# Side-chain swaps in an antibody Fv designed against FlgN

The target is the flagellar biosynthesis protein FlgN from Enterobacterales: MSSAAERVKILLRDLKQDTQHYDSLRVLLLAQRDAMIECNGEKTEEIGRELLDIYQQLHSSAQRRSATLSAFKLATDATGIQSLLPRLPPPVREQADSWWRSLELRASECQQLNERNGMLLNNQVEMLDSLINNRPEDYLYQR

The starting antibody Fv has these VH and VL chains: VH: QITLKESGPTLVKPTQTLTLTCTFSGFSLTKSFMIYSWIRQPPGKALEWLALINSHDKKINNPSLKSRLTVTKDTSKNQVVLTMTNMDPVDTATYYCARSGIVTNDVYWGQGTLVTVSS VL: DIQMTQSPSSLSTSVGDRVTITCRASQGILFFLAWYQQKPGKAPKLLIYEADELQSGVASRFSGSGSGTDFTFTISSLQPEDVATYFCQQDLGFPWTFGQGTKLEIK

Folding the sequences together gives this model.
């Protein structure tokens, strides 16, 4: 049975884990660009599989966050998060706010890297189509 | 069975560079969502976290030692390597490698190796 | 850096006694705290994670509680094999930091 306290614990755990996932995503997107420039097909494919793993984790985290927002009868988008975080106890709120702002910055950075890599893919060699159509920011706001 | 084993010199002179290798058995470094850390324990003192590298080569060093530390990972040899420059007698400690999942309850430690820094 | 302070630094008590060790963080760490047992010449062994969750394979006489800055580790009935040094660790932020340890002995 999920109490309000347990849902907040899951949210905090997920926010912390997501910062690590976005850090890995950034490293992989930079490595993907290098592999494309070098025309290293084997490396490009390996990185694509690693990217899919990270996107799956971000997707699962977003689904848990959506369930938490719904349990608090809030919208399951940015409006809901912005309504939930201020209602948390001060020490929890401060940490959650810090992580969320960091995630927004990291997701934006990854989105720019992903778009740049998509342009390289379009001009050279078709690769994992689903990776180019996945937008890193979508996993913050359930698009 | 997952095991971690630290290897490297047990005696190092001041100013020298220490290189320690952690070799994994029963586990592949290609597995996603893992964090590999180096931690040391001076005799009779608290553990001190040194550095980590994750499955996707994100690296974080302890700020107090940042310029002295380099951590790398070689998935083909199943090894994680710590390099620490400009060793001093205060760096005498048992050095451990550890693997953890992103969730903290999936933790494995090596047996540790004592490194003594003296003339 | 988040400083972790344990109390007491050493403790000597009898088999069957209740043992309590405390850990205080210099700033709030929510529930991101672990308790380890370390026997001489051995690597640390995780007992409790996320402040109050018992690790798989760890005896139920070990427990943890607390949140924020003040945390407690308890052995409900001390056994001879529990002689060790116990310490806490926070993993909220980097650098990850450890308490100085509590050496537990039996009278």
């Amino acid at each position: 049975m999920s109490s309000a306290a347990e849902r907040v614990k899951i949210l905090l755990r997920d926010l912390k884990q997501d910062t690590q996932h976005y850090d890995s995503l950034r490293v992989l997107l930079l490595a993907q660009r290098d592999a494309m420039i070098e025309c290293n097909g084997e490396k490009t494919e390996e990185i694509g599989r690693e990217l899919l793993d990270i996107y799956q984790q971000l997707h699962s985290s977003a689904q848990r966050r959506s369930a938490t927002l719904s349990a608090f009868k809030l919208a399951t988008d940015a409006t809901g998060i912005q309504s939930l975080l201020p209602r948390l106890p001060p020490p929890v709120r401060e940490q959650a706010d810090s992580w969320w702002r960091s995630l927004e910055l990291r997701a934006s950075e990854c989105q720019q890297l992903n778009e740049r890599n998509g342009m390289l893919l379009n001009n050279q060699v078709e690769m994992l189509d689903s990776l180019i159509n996945n937008r890193p920011e979508d996993y913050l706001y359930q698009r | 069975q997952i095991t971690l084993k630290e290897s490297g010199p047990t005696l190092v002179k001041p100013t020298q560079t220490l290189t320690l290798t952690c070799t994994f058995s029963g586990f592949s470094l290609t597995k996603s969502f893992m964090i590999y850390s180096w931690i040391r324990q001076p005799p009779g003192k608290a553990l001190e976290w040194l550095a980590l590298i994750n499955s996707h080569d994100k690296k974080i060093n302890n700020p107090s030692l940042k310029s002295r530390l380099t951590v790398t990972k070689d998935t083909s040899k199943n090894q994680v390597v710590l390099t620490m420059t400009n060793m001093d007698p205060v760096d005498t400690a048992t050095y451990y490698c550890a693997r953890s999942g992103i969730v903290t309850n999936d933790v494995y430690w090596g047996q540790g190796t004592l490194v003594t820094v003296s003339s | 850096d988040i400083q972790m302070t344990q109390s007491p630094s050493s403790l000597s008590t009898s088999v069957g006694d209740r043992v309590t060790i405390t850990c205080r963080a210099s700033q709030g760490i929510l529930f991101f705290l672990a308790w380890y047992q370390q026997k001489p010449g051995k690597a640390p062994k995780l007992l409790i994670y996320e402040a109050d969750e018992l690790q798989s394979g760890v005896a139920s006489r070990f427990s943890g509680s607390g949140s924020g800055t003040d945390f407690t580790f308890t052995i409900s009935s001390l056994q001879p094999e529990d002689v060790a040094t116990y310490f806490c660790q926070q993993d909220l932020g980097f650098p990850w930091t450890f308490g100085q340890g509590t050496k537990l002995e039996i009278k």

The site lies on FlgN's helices. VH covers a surface running from target Gln17 to Leu28 and from Glu50 to Gln57. VL meets a largely hydrophobic patch of target Leu12, Val92, Gln95 and Trp99, beside the positively charged Lys9, Arg13 and Lys16.

All structures and outcomes here are computed predictions, with no affinity measurements behind them. Numbering runs sequentially along each chain and follows no antibody scheme. Each variant is built on the best design so far and compared with it.

## 1. VL L30T

With VL L30T, the antibody's predicted hold on FlgN loosens sharply. VL Leu30, in CDR-L1, rests against target Leu12, Val92 and Gln95. Threonine is shorter and more polar, so it probably covers this patch poorly, although the variant yields no reliable pose to inspect. Leucine stays.

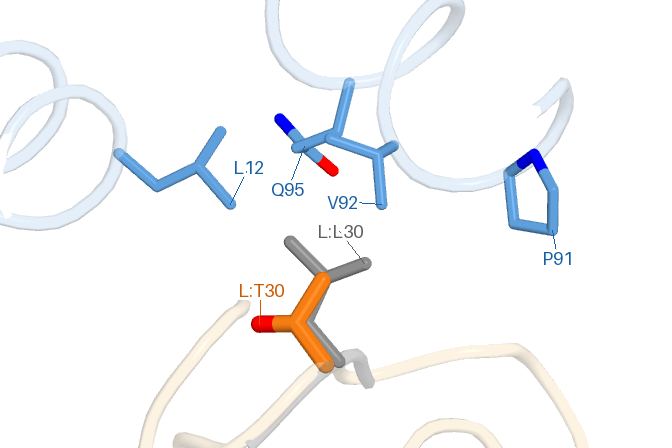
VL L30T is laid onto the earlier pose, with the old side chain gray, the new one orange, and target Leu12, Pro91, Val92 and Gln95 blue. Each close-up shows one of several predicted models, with close polar atoms joined by dashes; the text counts only contacts that most of the models share.

## 2. VH I35Q

If VH I35Q is engineered into the antibody, FlgN is predicted to find it a much tighter partner. VH Ile35, in CDR-H1, only grazes target Gln20, whereas glutamine forms a hydrogen bond with it. Giving that amide a polar partner likely explains the gain. The swap is carried forward.

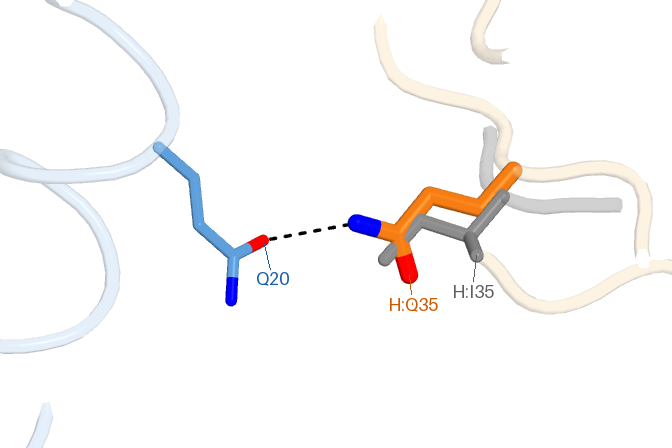
VH I35Q is shown beside target Gln20.

## 3. VL F31R and D91E

The VL F31R and D91E swaps seem to hurt predicted binding badly. Beforehand, VL Phe31 lies against target Lys9 and Leu12, and the backbone of VL Asp91, in CDR-L3, hydrogen-bonds to target Lys16. The variant cannot be placed with confidence. Arginine may be unwelcome near target Lys9 and Arg13, but its effect cannot be separated from that of the longer acid. Neither swap is kept.

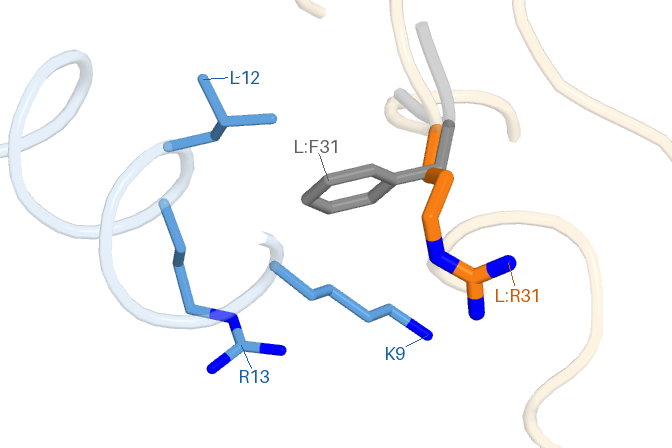
VL F31R is overlaid on the earlier pose near target Lys9, Leu12 and Arg13.

## 4. VL L30Q and F31H

In simulations of the complex, the VL L30Q and F31H variant is predicted to bind far less favorably than the best design so far. VL Leu30 and Phe31 together cover target Lys9, Leu12, Val92, Gln95 and Trp99. Two more polar side chains plausibly weaken this hydrophobic cover, though their own contacts remain uncertain. Both swaps are dropped.

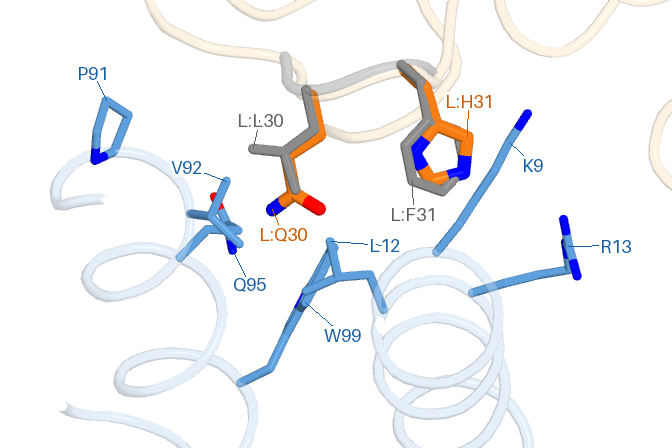
VL L30Q and F31H are superimposed on the earlier pose, with target residues including Lys9, Leu12, Val92 and Trp99.

## 5. VH S55Y and VL F32Y

Once VH S55Y and VL F32Y are made, the modelled interaction is severely undermined. VH Ser55, in CDR-H2, only brushes target Glu50, while VL Phe32 sits against target Lys16 and Trp99. No dependable arrangement emerges for the variant. A bulky ring at the first position or an added hydroxyl at the second could be responsible, and neither is retained.

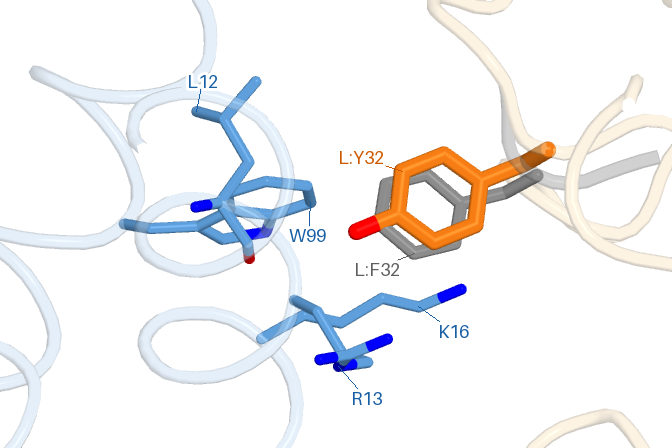
VL F32Y appears with target Leu12, Arg13, Lys16 and Trp99.

## 6. VH V103T

With VH V103T, the computed hold on FlgN becomes much looser. Neither valine nor threonine at this CDR-H3 position keeps a consistent contact with the target, so the contacts do not explain the result. An effect on the loop's shape is one possibility. Valine stays.

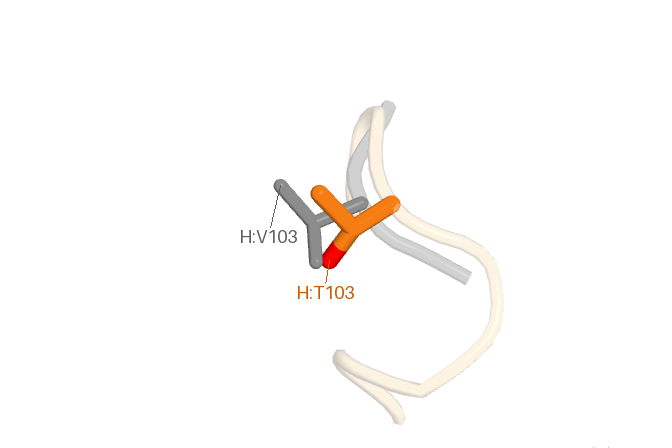
VH V103T is shown with no target residue close enough to draw.

## 7. VH S32N and F33I

If VH S32N and F33I are built in, FlgN is expected to find the antibody a far looser partner. VH Asn32 loses the hydrogen bond that serine makes to target Asp53. VH Phe33 spans target His21, Asp53, Ile54 and Gln57, but the smaller isoleucine reaches only His21.

The changes spread to CDR-H2: VH Asn54 loses its bond to target Ser24, VH His56 leaves target Glu50, and VH Lys58 approaches the like-charged target Arg106. New packing against target Val27 and Gln20 apparently fails to compensate. The pair is discarded.

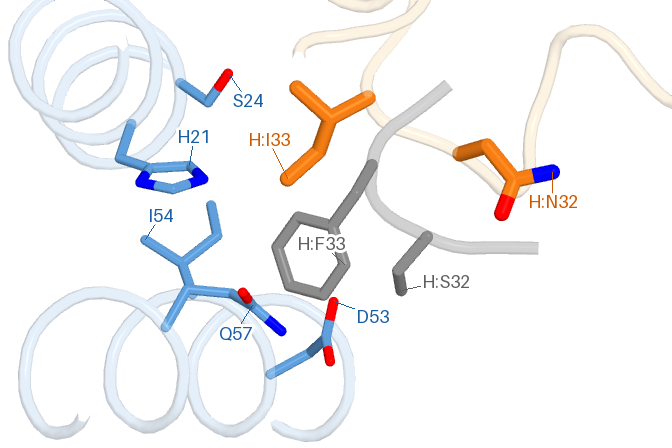
VH S32N and F33I are shown among target His21, Ser24, Asp53, Ile54 and Gln57.

## 8. VL E53D and L92F

The VL E53D and L92F swaps appear to hurt modelled binding. In CDR-L2, VL Asp53 keeps the salt bridge to target Lys9, and VL Phe92 touches target Gln95 and Trp99 just as leucine does. The unchanged partners leave the loss unexplained, although a shorter acid or a bulkier ring might fit less comfortably. Both original residues stay.

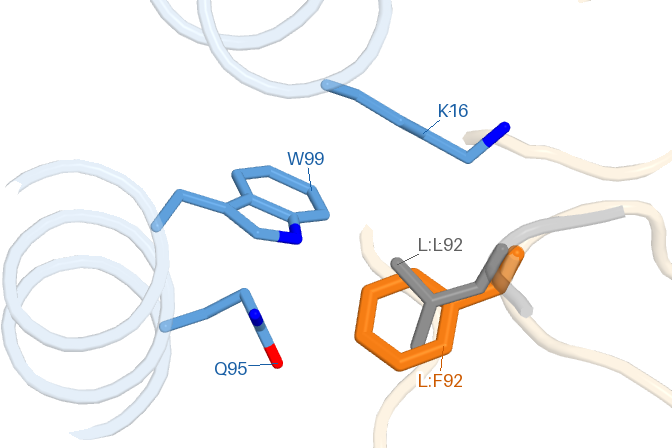
VL L92F is drawn with target Lys16, Gln95 and Trp99.

## 9. VH N54S and K58L

In the simulated complex, the VH N54S and K58L variant is predicted to bind more favorably than the best design so far. VH Ser54 gives up asparagine's hydrogen bond to target Ser24 and scarcely reaches it. VH Leu58 lies against target Gln20 and Asp23, where lysine meets Asp23 and Val27. Leucine's compact, nonpolar packing may outweigh the lost bond, but neither swap is tested alone. Both are carried forward.

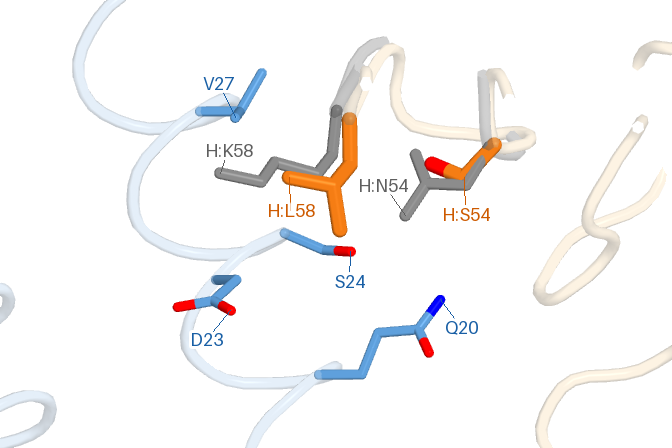
VH N54S and K58L appear beside target Gln20, Asp23, Ser24 and Val27.

## 10. VH F33G and VL L92Q

Once VH F33G and VL L92Q are made, the predicted interaction is roughly preserved. Glycine loses the contacts of the VH Phe33 ring, while VL Gln92 hydrogen-bonds to target Gln95 and still leans on Trp99. VH His56 also gains a hydrogen bond to target Asp53, and VH Val103 settles against target Arg13 and Gln17. These additions may offset the missing ring. With no clear gain, the pair is set aside.

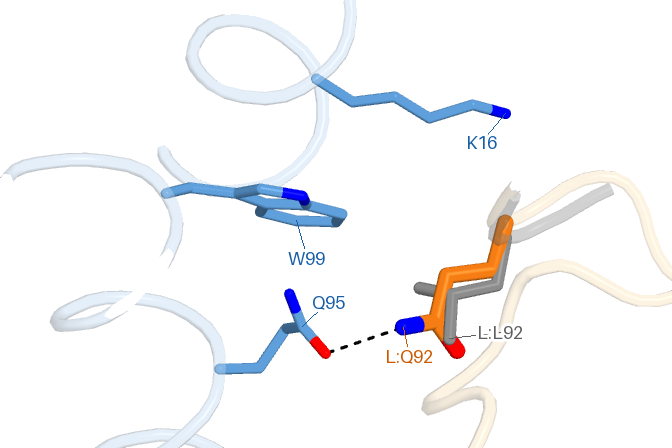
VL L92Q is shown with target Lys16, Gln95 and Trp99.

## 11. VL D52S and D91A

With VL D52S and D91A, the modelled hold is essentially unchanged. The salt bridges from VL Asp52 to target Lys9 and from VL Asp91 to target Lys16 disappear, but VL Ala91 keeps the backbone hydrogen bond to Lys16. These bridges may add little overall, since charges must shed water to pair up. The best design so far keeps both aspartates.

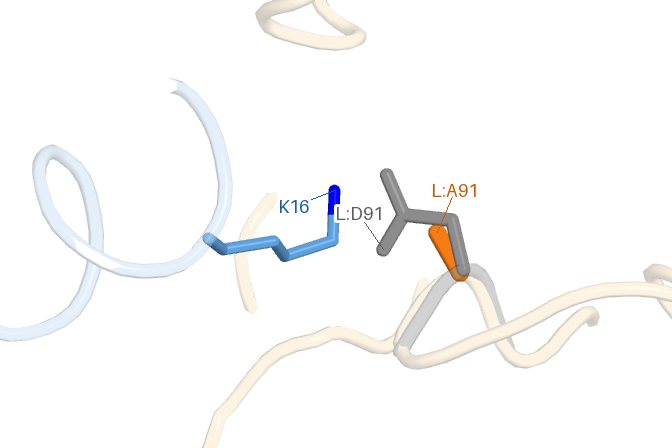
VL D91A is drawn next to target Lys16.

## 12. VL L30Q

If VL L30Q is introduced alone, FlgN is predicted to find the antibody a much looser partner. Leucine contacts target Leu12, Val92, Gln95 and Trp99, whereas glutamine finds no lasting partner. The pose shifts, with VH Leu58 losing its packing on target Gln20 and VH Ile102 its packing on target Gln17. Together with variant 1, this suggests that VL Leu30 is a hydrophobic anchor that helps position both chains. It stays.

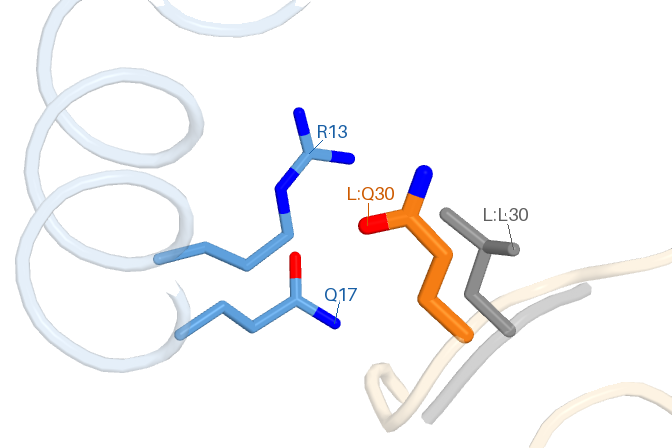
VL L30Q is shown with the old binder laid onto the new pose and target Arg13 and Gln17 drawn.

## 13. VH S54N and H56Y

The VH S54N and H56Y swaps seem to help computed binding. Restoring VH Asn54 restores the hydrogen bond to target Ser24. VH Tyr56 keeps histidine's packing against target Ser24, Leu28, Glu50 and Ile54 but lacks its hydrogen bond to Glu50, and VH Leu58 now also reaches target Val27. The recovered bond, the larger ring on a partly hydrophobic surface, or both could account for the gain. Both swaps are kept.

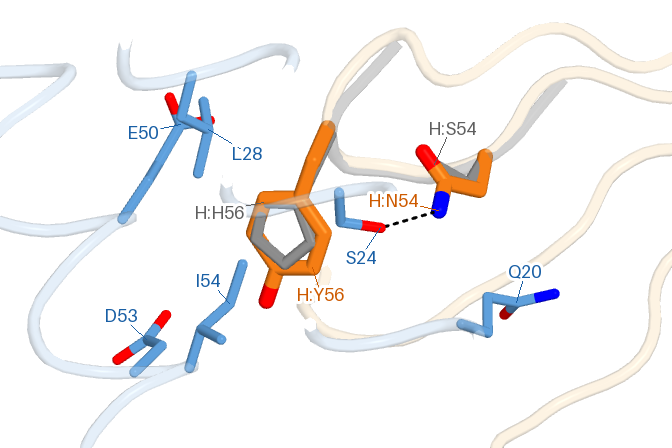
VH S54N and H56Y appear among target Gln20, Ser24, Leu28, Glu50, Asp53 and Ile54.

## 14. VH Q35H and S55H

From simulations with FlgN, the VH Q35H and S55H variant is expected to bind less favorably than the best design so far. VH His35 maintains a hydrogen bond to target Gln20, and VH His55 adds one to target Glu50, which serine hardly touches. However, VH Leu58 no longer rests on target Gln20. The rings may disturb the local fit by more than the extra bond repays. Neither is adopted.

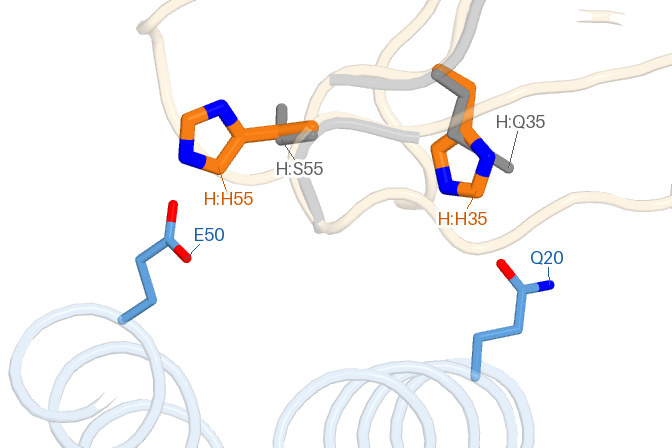
VH Q35H and S55H are shown with target Gln20 and Glu50.

## The resulting design

Variant 13 is the best overall, with a confidently modelled interface and far better predicted binding than the start. Its net changes are VH I35Q, H56Y and K58L.

Its sequence is: VH: QITLKESGPTLVKPTQTLTLTCTFSGFSLTKSFMQYSWIRQPPGKALEWLALINSYDLKINNPSLKSRLTVTKDTSKNQVVLTMTNMDPVDTATYYCARSGIVTNDVYWGQGTLVTVSS VL: DIQMTQSPSSLSTSVGDRVTITCRASQGILFFLAWYQQKPGKAPKLLIYEADELQSGVASRFSGSGSGTDFTFTISSLQPEDVATYFCQQDLGFPWTFGQGTKLEIK

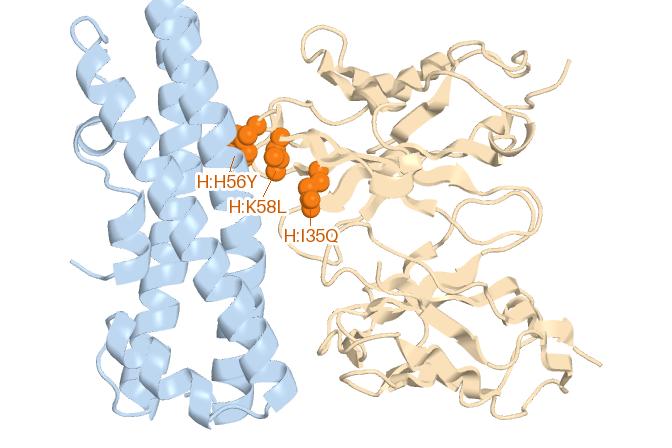
The whole final complex shows FlgN in pale blue and the antibody in pale orange, with side chains that differ from the start as orange spheres.

## What FlgN wants from a binder

On VL, the predictions favor hydrophobic cover around target Leu12, Val92 and Trp99. VL Leu30 has the clearest support, while VL Phe31, Phe32 and Leu92 extend the cover but are tested only in paired swaps. The acidic VL Glu50 and Glu53 meet target Arg13 and Lys9, whereas the charges of VL Asp52 and Asp91 appear dispensable.

On VH, they favor amides facing polar groups, especially Gln35 opposite target Gln20, with Asn54 opposite target Ser24. Alongside these, an aromatic VH Tyr56 and an aliphatic VH Leu58 lie against the helices, each supported as part of a pair. VH Ser32 bonds to target Asp53, and VH Phe33 packs broadly, though its loss is tolerated in one combination.

The predictions argue against polar replacements at VL Leu30 and against threonine at VH Val103. They also counsel caution with a positive charge at VL position 31 and with rings at VH position 55, although those swaps are never isolated.